The target was a bacterial methylenetetrahydrofolate reductase.

Target sequence: AAGMSYFITQPVYSKEKIKEVYEATKHLDIPLFIGIMPIASYNNSLFLHNEVPGIKMSEDVLNQFKAVKDDKEKTKELSLRLSKELIDTVHEYFNGLYLITPFQRIDYSLELAAYSKAITQNKEAIS

Starting binder sequence: SDEDRREVEAFIRAFEREGASREDVIRLLRLALENPHVMVAPDPEVEPLPGLSEGARRYLRELLQ

Structure prediction before any mutation:
Amino acid sequence: AAGMSYFITQPVYSKEKIKEVYEATKHLDIPLFIGIMPIASYNNSLFLHNEVPGIKMSEDVLNQFKAVKDDKEKTKELSLRLSKELIDTVHEYFNGLYLITPFQRIDYSLELAAYSKAITQNKEAIS
Amino acid sequence: SDEDRREVEAFIRAFEREGASREDVIRLLRLALENPHVMVAPDPEVEPLPGLSEGARRYLRELLQ
């Protein structure tokens, strides 16, 4: 266990945070896997914002989840869209992605893993 | 080995404890094994797939064939 040569990060929730992590770590010669844990609900977004050290949500993100809080399908659509936008940015700066399945939502992880695979395969084909 | 099997089964059960069907866990793990740039975990306290021992990873690949 102690011999492993990679880092994983706490989940990120903004493009700005991803860029900050990149700037802070780009001098390191160790692979990073950037954490993505899809937001499950408006209440989940409030919990992350208010209670989890090191994690803050933008007012815009909180408002978007609030607007759809009573609609499970729209909540899932929003969560996946935001997660895919974050994954796009992760792959601009890093090769590694660390997907965490929240609250029994493995279908989110399946979709996001497939999304990441398509991006990384396209980058390899263009090169 | 018996240790490799137990390690892999514990990892799969961690996903199942979060409510996933075994079929969905297998699908996710296959995607992760095919894409070494992607690690998966059922929660932040469970070590992701690359944290498994080499024997456990080999066992998992054989199991998923």
């Amino acid at each position: 266990a102690a011999g492993m040569s990679y880092f994983i990060t706490q989940p990120v929730y903004s493009k700005e945070k991803i860029k900050e992590v990149y700037e802070a770590t780009k001098h390191l010669d160790i692979p990073l896997f950037i954490g993505i844990m899809p937001i499950a609900s408006y209440n989940n977004s409030l919990f992350l914002h208010n209670e989890v050290p090191g994690i803050k949500m933008s007012e815009d993100v909180l408002n978007q989840f609030k607007a759809v809080k009573d609609d499970k399908e729209k909540t899932k659509e929003l969560s996946l869209r935001l997660s895919k936008e974050l994954i796009d940015t992760v792959h601009e700066y890093f090769n590694g992605l660390y997907l965490i399945t929240p609250f029994q939502r493995i279908d989110y992880s399946l979709e996001l893993a497939a999304y990441s695979k398509a991006i990384t395969q396209n980058k390899e084909a263009i090169s | 080995s018996d240790e490799d099997r137990r390690e892999v089964e514990a990892f799969i059960r961690a996903f199942e404890r979060e409510g996933a069907s075994r079929e969905d866990v297998i699908r996710l793990l296959r995607l992760a094994l095919e894409n070494p740039h992607v690690m998966v975990a059922p929660d932040p306290e469970v070590e992701p797939l690359p944290g498994l021992s080499e024997g456990a990873r080999r066992y998992l690949r054989e199991l998923l064939q």

All structures and binding outcomes here are computed predictions, with no affinity measurements behind them.

## Candidate 1: N35R

The replacement N35R was predicted to make the binder bind more weakly than the starting design, which remained the reference. Binder N35 sat in a loop against target K117. Arginine may have been repelled by that lysine, though the candidate could not be placed reliably enough to show this.

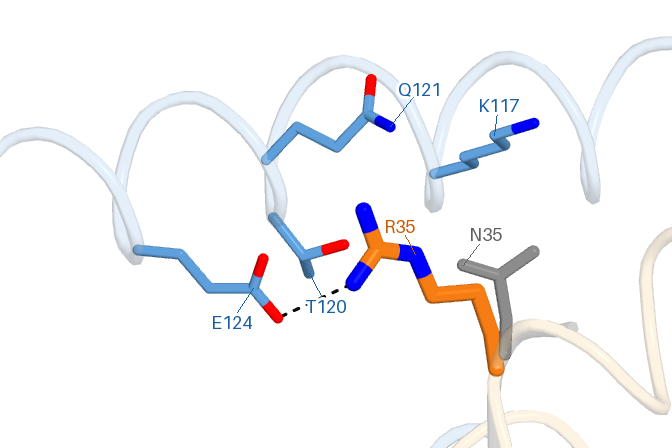
Binder replacement N35R, with the old side chain in gray, the new one in orange, and target K117, T120, Q121 and E124 in blue. Dashes in these pictures mark polar contacts in a single prediction; only those that persist from model to model count as bonds in the text.

## Candidate 2: G19I/D24E/V38P

G19I/D24E/V38P was predicted to bind more weakly and was dropped. In the reference, loop residue G19 grazed target Q104, D24 in helix 2 lay against target I106 and L110, and strand residue V38 met target L99. No dependable complex emerged. Proline lacks a backbone NH and could have distorted the binder's strand, but its effect was not isolated.

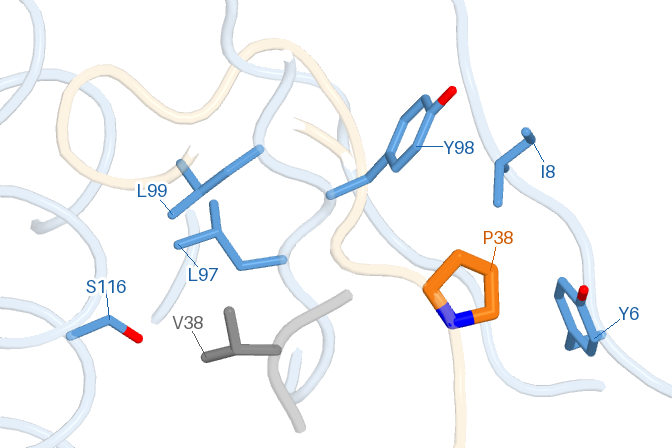
V38P, laid onto the reference pose, near target L97, Y98 and L99.

## Candidate 3: L31Y/H37E/D43A

With L31Y/H37E/D43A, the design was predicted to bind more weakly, so the reference stood. Binder L31 in helix 2 had touched target A113. In the binder's loops, H37 had contacted target N95 and paired its backbone with target L97, while D43 had brushed target Y98, I100 and T101. The new placement was uncertain, leaving the cause unresolved.

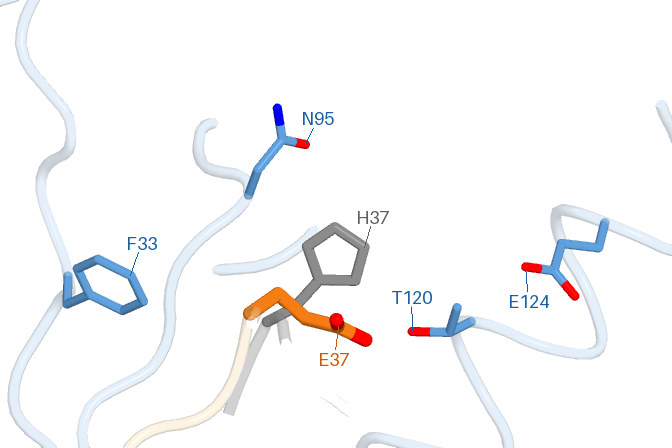
H37E with target F33, N95, T120 and E124.

## Candidate 4: D24V/H37W/A41Y

D24V/H37W/A41Y was predicted to bind more weakly and was set aside. Besides revisiting binder positions 24 and 37, it enlarged strand residue A41, which rested against target Y98 and shared backbone hydrogen bonds with target L99 and T101. Bulky aromatics might have crowded this strand pairing, but no reliable pose was available to check.

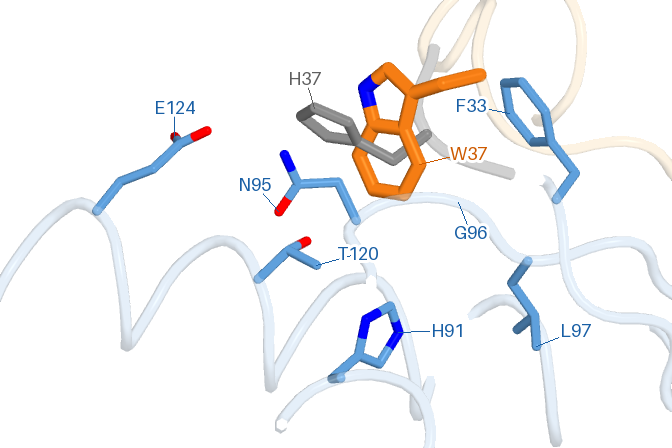
H37W, laid onto the reference pose, near target H91, N95, L97 and T120.

## Candidate 5: V25I/N35D/L49E

V25I/N35D/L49E was predicted to bind more tightly and became the reference. In binder helix 2, I25 settled against target I106, which valine had scarcely reached. D35 kept the contact with target K117, now with a complementary charge. Loop residue E49 made a backbone hydrogen bond to target Y98, where leucine had had no lasting partner.

Elsewhere, binder E18 met target F103, and binder D43 hydrogen-bonded to the backbones of target T101 and F103. Together with N35R, this suggested a preference for negative over positive charge at position 35, although no replacement could be credited alone.

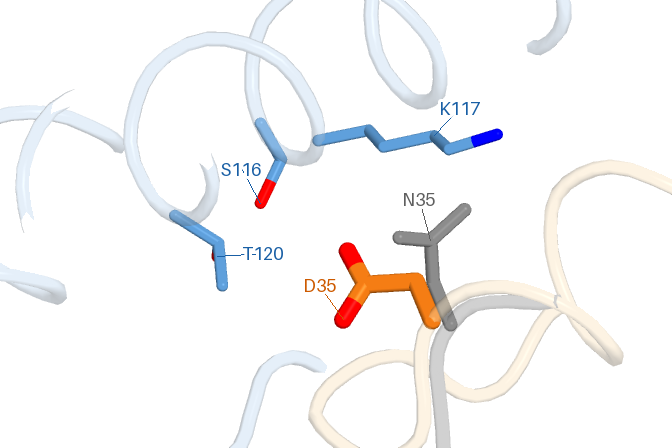
N35D with target S116, K117 and T120.

## Candidate 6: F15N/I25V/P44A

F15N/I25V/P44A was predicted to bind far more weakly and was discarded. Binder F15 in helix 1, I25 in helix 2 and loop residue P44 had contacted target T101, I106 and I100, respectively. Each replacement removed nonpolar surface, a plausible combined cost, but the candidate had no trustworthy pose.

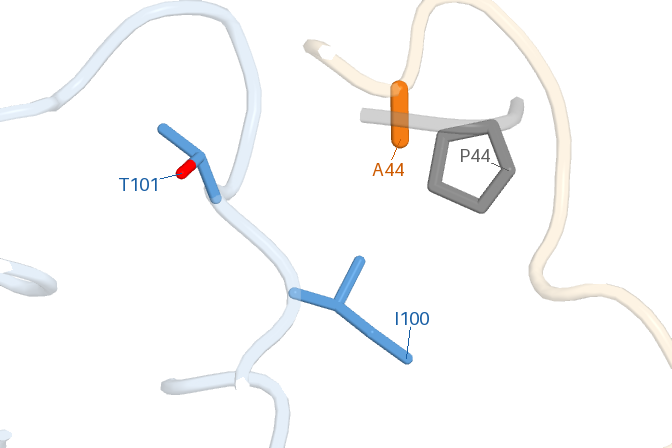
P44A with target I100 and T101.

## Candidate 7: E18Q

The E18Q candidate was predicted to bind more tightly and took over as the reference. In binder helix 1, Q18 preserved the contact with target F103 and added a backbone hydrogen bond with target Q104. Binder H37 also reached target T120, and binder D43 reached target P102. Removing the charge may have let this part of the helix settle against the target loop.

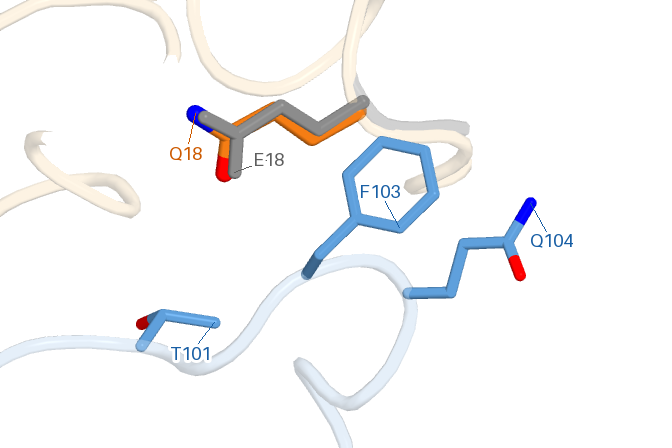
E18Q with target T101, F103 and Q104.

## Candidate 8: H37K

H37K left predicted binding about the same and was not adopted. Lysine retained the contacts with target N95 and T120 and the backbone pairing with L97, but lost a hydrogen bond to the N95 backbone and approached the like-charged target K123. Binder D35 gained a bond to the target K117 backbone, while binder D43 left target P102. These shifts may have cancelled out.

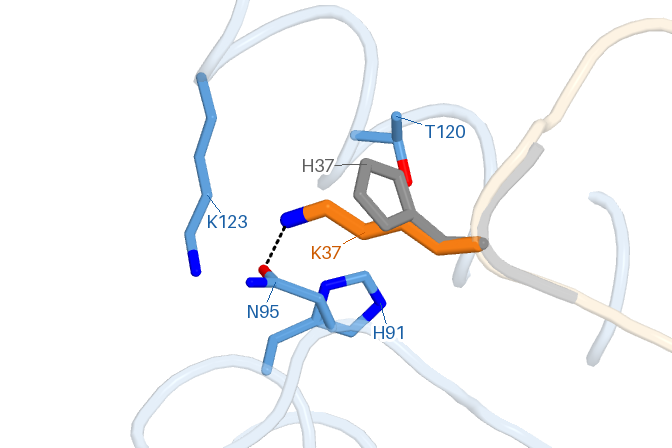
H37K with target H91, N95, T120 and K123.

## Candidate 9: F11W

Carrying F11W, the binder was predicted to bind more weakly, and F11 was kept. Neither aromatic residue at this helix 1 position made a persistent target contact. Binder D43 lost its contact with target P102, but that had also happened without penalty in candidate 8, so the contacts did not explain the result.

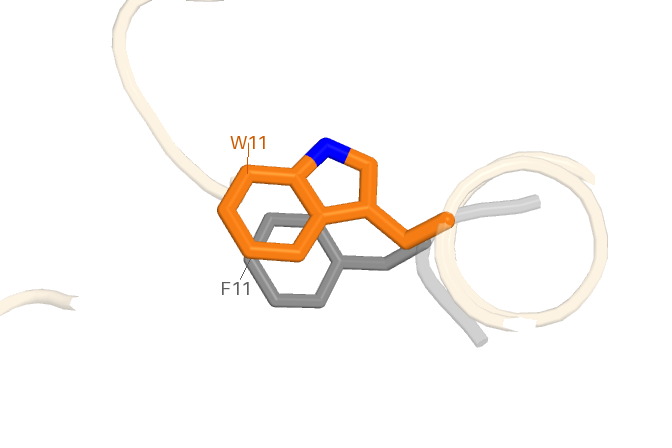
F11W, with no target residue close enough to be drawn.

## Candidate 10: A20I

The A20I candidate was predicted to bind far more weakly and was rejected. In the binder loop, alanine had touched target I106, and isoleucine reached Q104 as well. Binder D35 also gained target T120. However, binder F15 lost target T101, and Q18 lost both target F103 and its backbone bond with target Q104. Isoleucine branches right beside the backbone, a shape that may have pushed neighboring helix 1 out of position.

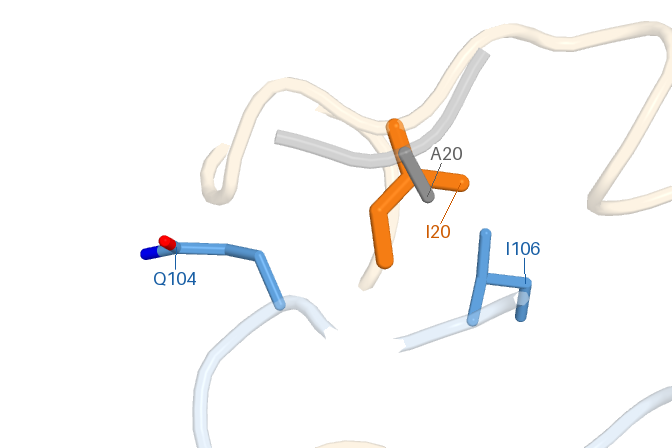
A20I with target Q104 and I106.

## Candidate 11: R5E/H37K/V38L

R5E/H37K/V38L, predicted to bind more tightly, became the new reference. On the binder strand, V38 had contacted target L97, whereas L38 spanned target L97, L99 and A113. K37 hydrogen-bonded to target N95, and position 5 in helix 1 made no lasting contact before or after. Binder D35 gained contacts with target T120 and the K117 backbone, while D43 lost target P102.

Since H37K alone had been neutral, better filling of the hydrophobic patch by leucine was the likeliest explanation, though V38L was not tested separately.

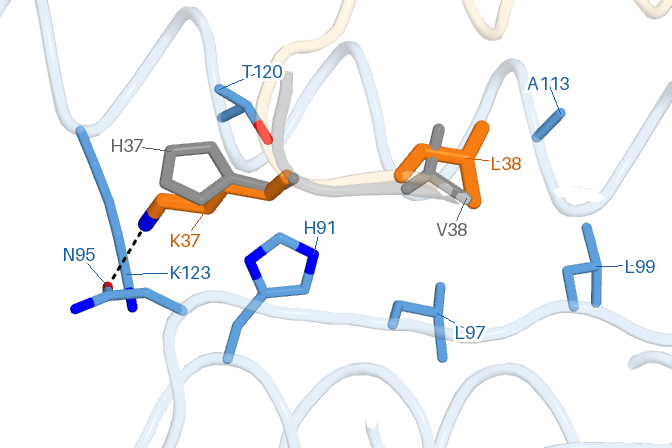
H37K/V38L with target N95, L97, L99, A113, T120 and K123.

## Candidate 12: E47S

Predicted binding was essentially unchanged by E47S, and the reference held. Neither glutamate nor serine in this binder loop engaged the target consistently. The backbone hydrogen bond from binder E49 to target Y98 disappeared, suggesting that it had contributed little.

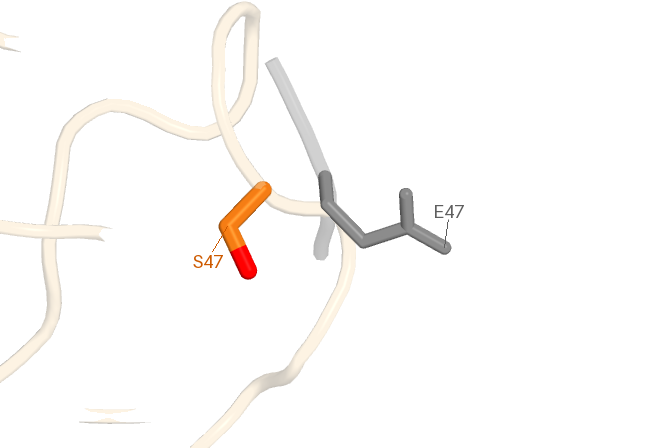
E47S, with no target residue near enough to be shown.

## Candidate 13: V40I

With V40I, the design was predicted to bind about as tightly as the reference, so valine stayed. Both residues only skimmed target L99 from the binder strand, and the extra carbon apparently found little to cover. Binder D43 regained target P102 without evident benefit.

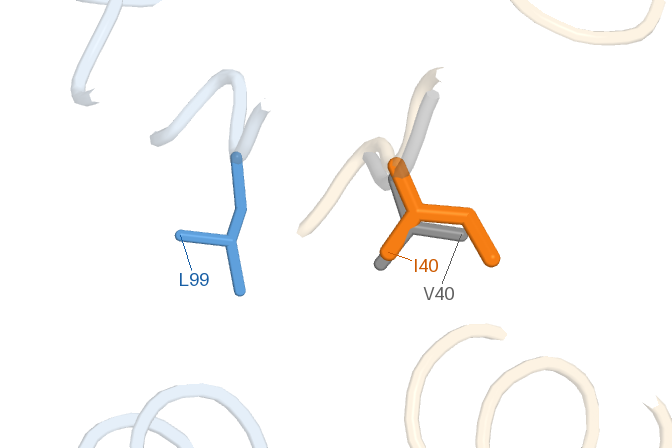
V40I with target L99.

## Candidate 14: A20M

A20M made no appreciable difference to predicted binding and was not carried forward. Methionine kept alanine's contact with target I106 and extended to T101 and Q104, while binder D43 lost its bond to the target F103 backbone. Unlike isoleucine, this flexible, unbranched side chain spared the contacts of binder Q18. That pointed to shape more than size as the problem with A20I.

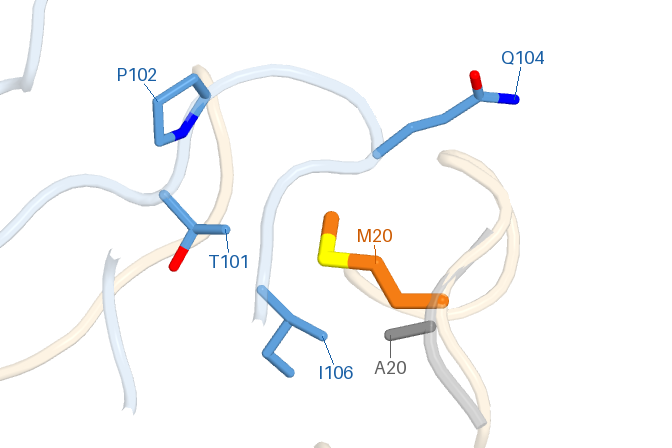
A20M with target T101, P102, Q104 and I106.

## Candidate 15: Q18N/D43G

Q18N/D43G was predicted to bind more tightly and was adopted as the reference. The shorter binder N18 gave up target F103 but lay against T101, hydrogen-bonded to the T101 and P102 backbones, and kept the backbone bond with Q104. Binder G43 retained its backbone pairing with target T101 and lost aspartate's bond to F103.

Nearby, binder P44 met target M37, and E47 engaged target N44 and F103. Binder D35 no longer rested against target T120, and E49 lost its bond to target Y98. The shorter amide may have fitted the target backbone better while glycine let the binder loop rearrange, but their contributions were not separated.

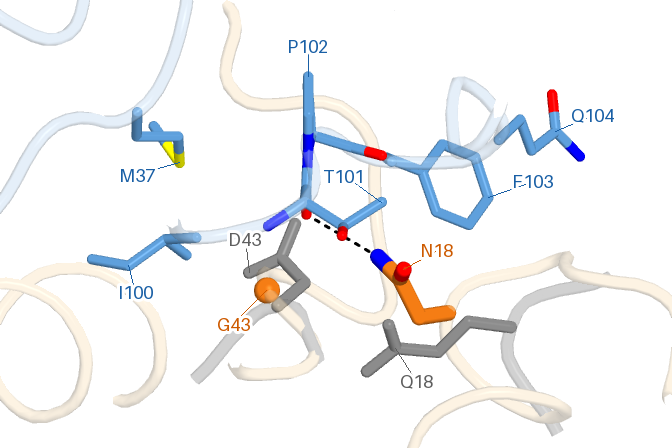
Q18N/D43G with target M37 and I100 through Q104.

## Candidate 16: L60Y

After L60Y, the binder was predicted to bind far more weakly, and leucine was retained. In helix 3, tyrosine kept leucine's contact with target F47, added F103 and hydrogen-bonded to N44. Binder F15 also gained target T101 and I106. Yet binder N18, although now touching target Q104, lost its backbone bond there, along with its packing and hydrogen bond at target T101. The larger ring may have disturbed the target loop, costing more than it added.

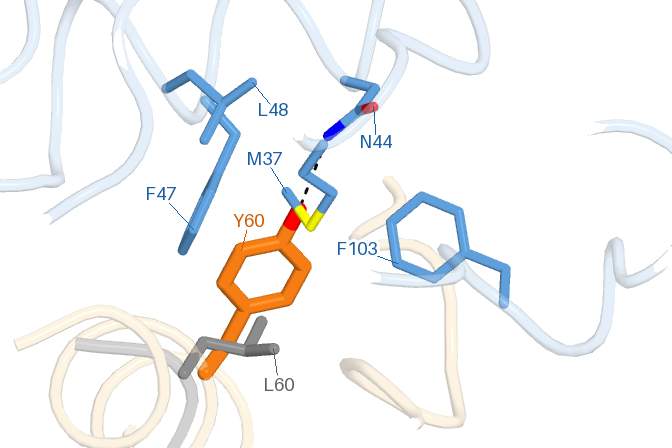
L60Y with target M37, N44, F47, L48 and F103.

## Candidate 17: K37E

The K37E candidate was predicted to bind much like the reference, which stayed in place. Glutamate turned the like-charge encounter with target K123 into a salt bridge and exchanged a hydrogen bond to target N95 for one to T120. Backbone pairing with target L97 persisted. Salt bridges must repay the cost of shedding water, which may explain why the charge reversal mattered so little.

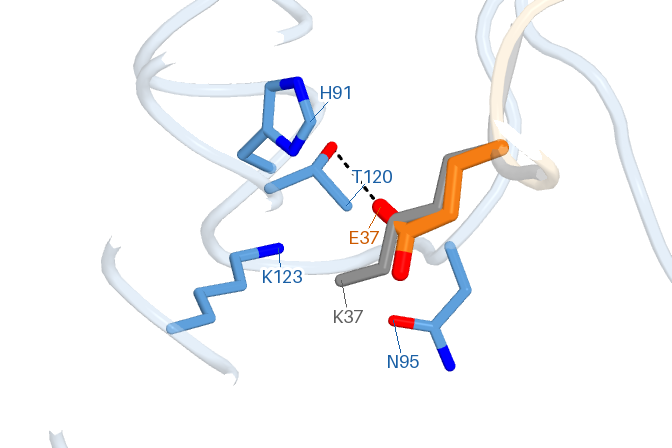
K37E with target H91, N95, T120 and K123.

## Candidate 18: F15L

F15L gave a design predicted to bind far more weakly, and it was dropped. Binder F15 had only lightly touched target T101 and I106, and leucine held neither. Binder N18 lost its packing and hydrogen bond at target T101, and D35 lost its packing against target K117, although P44 gained target F103. The aromatic ring probably helped position helix 1, a larger role than its direct contacts implied.

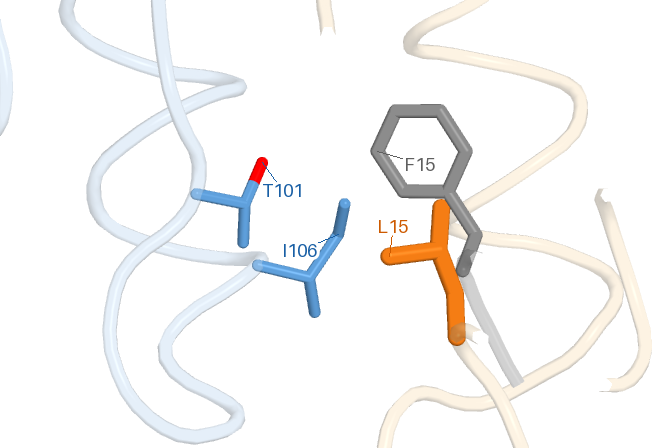
F15L with target T101 and I106.

## The final design

Candidate 15 was the best design and was predicted to bind far more tightly than the start. It carried R5E/E18N/V25I/N35D/H37K/V38L/D43G/L49E, and its interface was modelled with confidence.

Final binder sequence: SDEDEREVEAFIRAFERNGASREDIIRLLRLALEDPKLMVAPGPEVEPEPGLSEGARRYLRELLQ

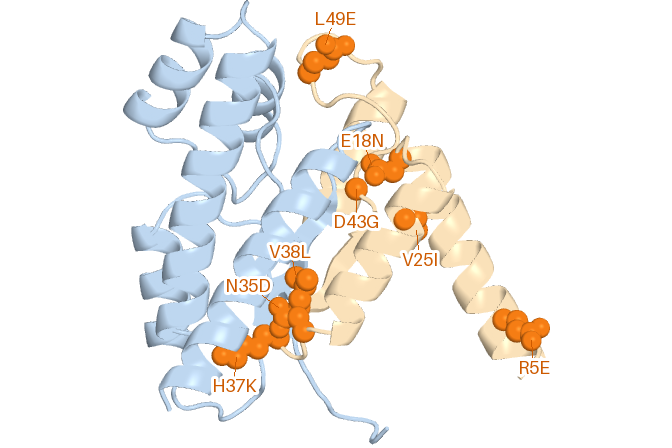
The final complex, with the target in pale blue, the binder in pale orange and side chains that differ from the start as orange spheres.

## What the target wanted from a binder

The predictions favored backbone pairing of binder residues 37, 39, 41 and 43 with target L97, L99 and T101. Nonpolar side chains reinforced it: binder L38 covered target L97, L99 and A113, M39 met target Y6, F33 and Y98, and the small A41 lay against target Y98. Binder position 37 tolerated histidine, lysine or glutamate.

At target loop residues 101 to 104, the favored arrangement was a short neutral amide at binder position 18, phenylalanine at 15, alanine or methionine at 20, and glycine at 43, which arrived together with N18. Binder helix 2 laid the hydrophobic L28 and L31 along target I106 to A113, followed by acidic E34 and D35 beside target K117. In binder helix 3, L60 met target F47, L64 met target M37 and V52, and R57 and R61 formed salt bridges with target E51, though only position 60 was varied.

The predictions argued against arginine at binder position 35, isoleucine at 20, tyrosine at 60, leucine at 15 and tryptophan at 11. Proline at 38 and tyrosine at 41 were suspect but appeared only in combinations. Every single replacement that greatly weakened predicted binding also loosened the hold of binder residue 18 on the target loop, so preserving that hold seemed to matter more than adding contacts.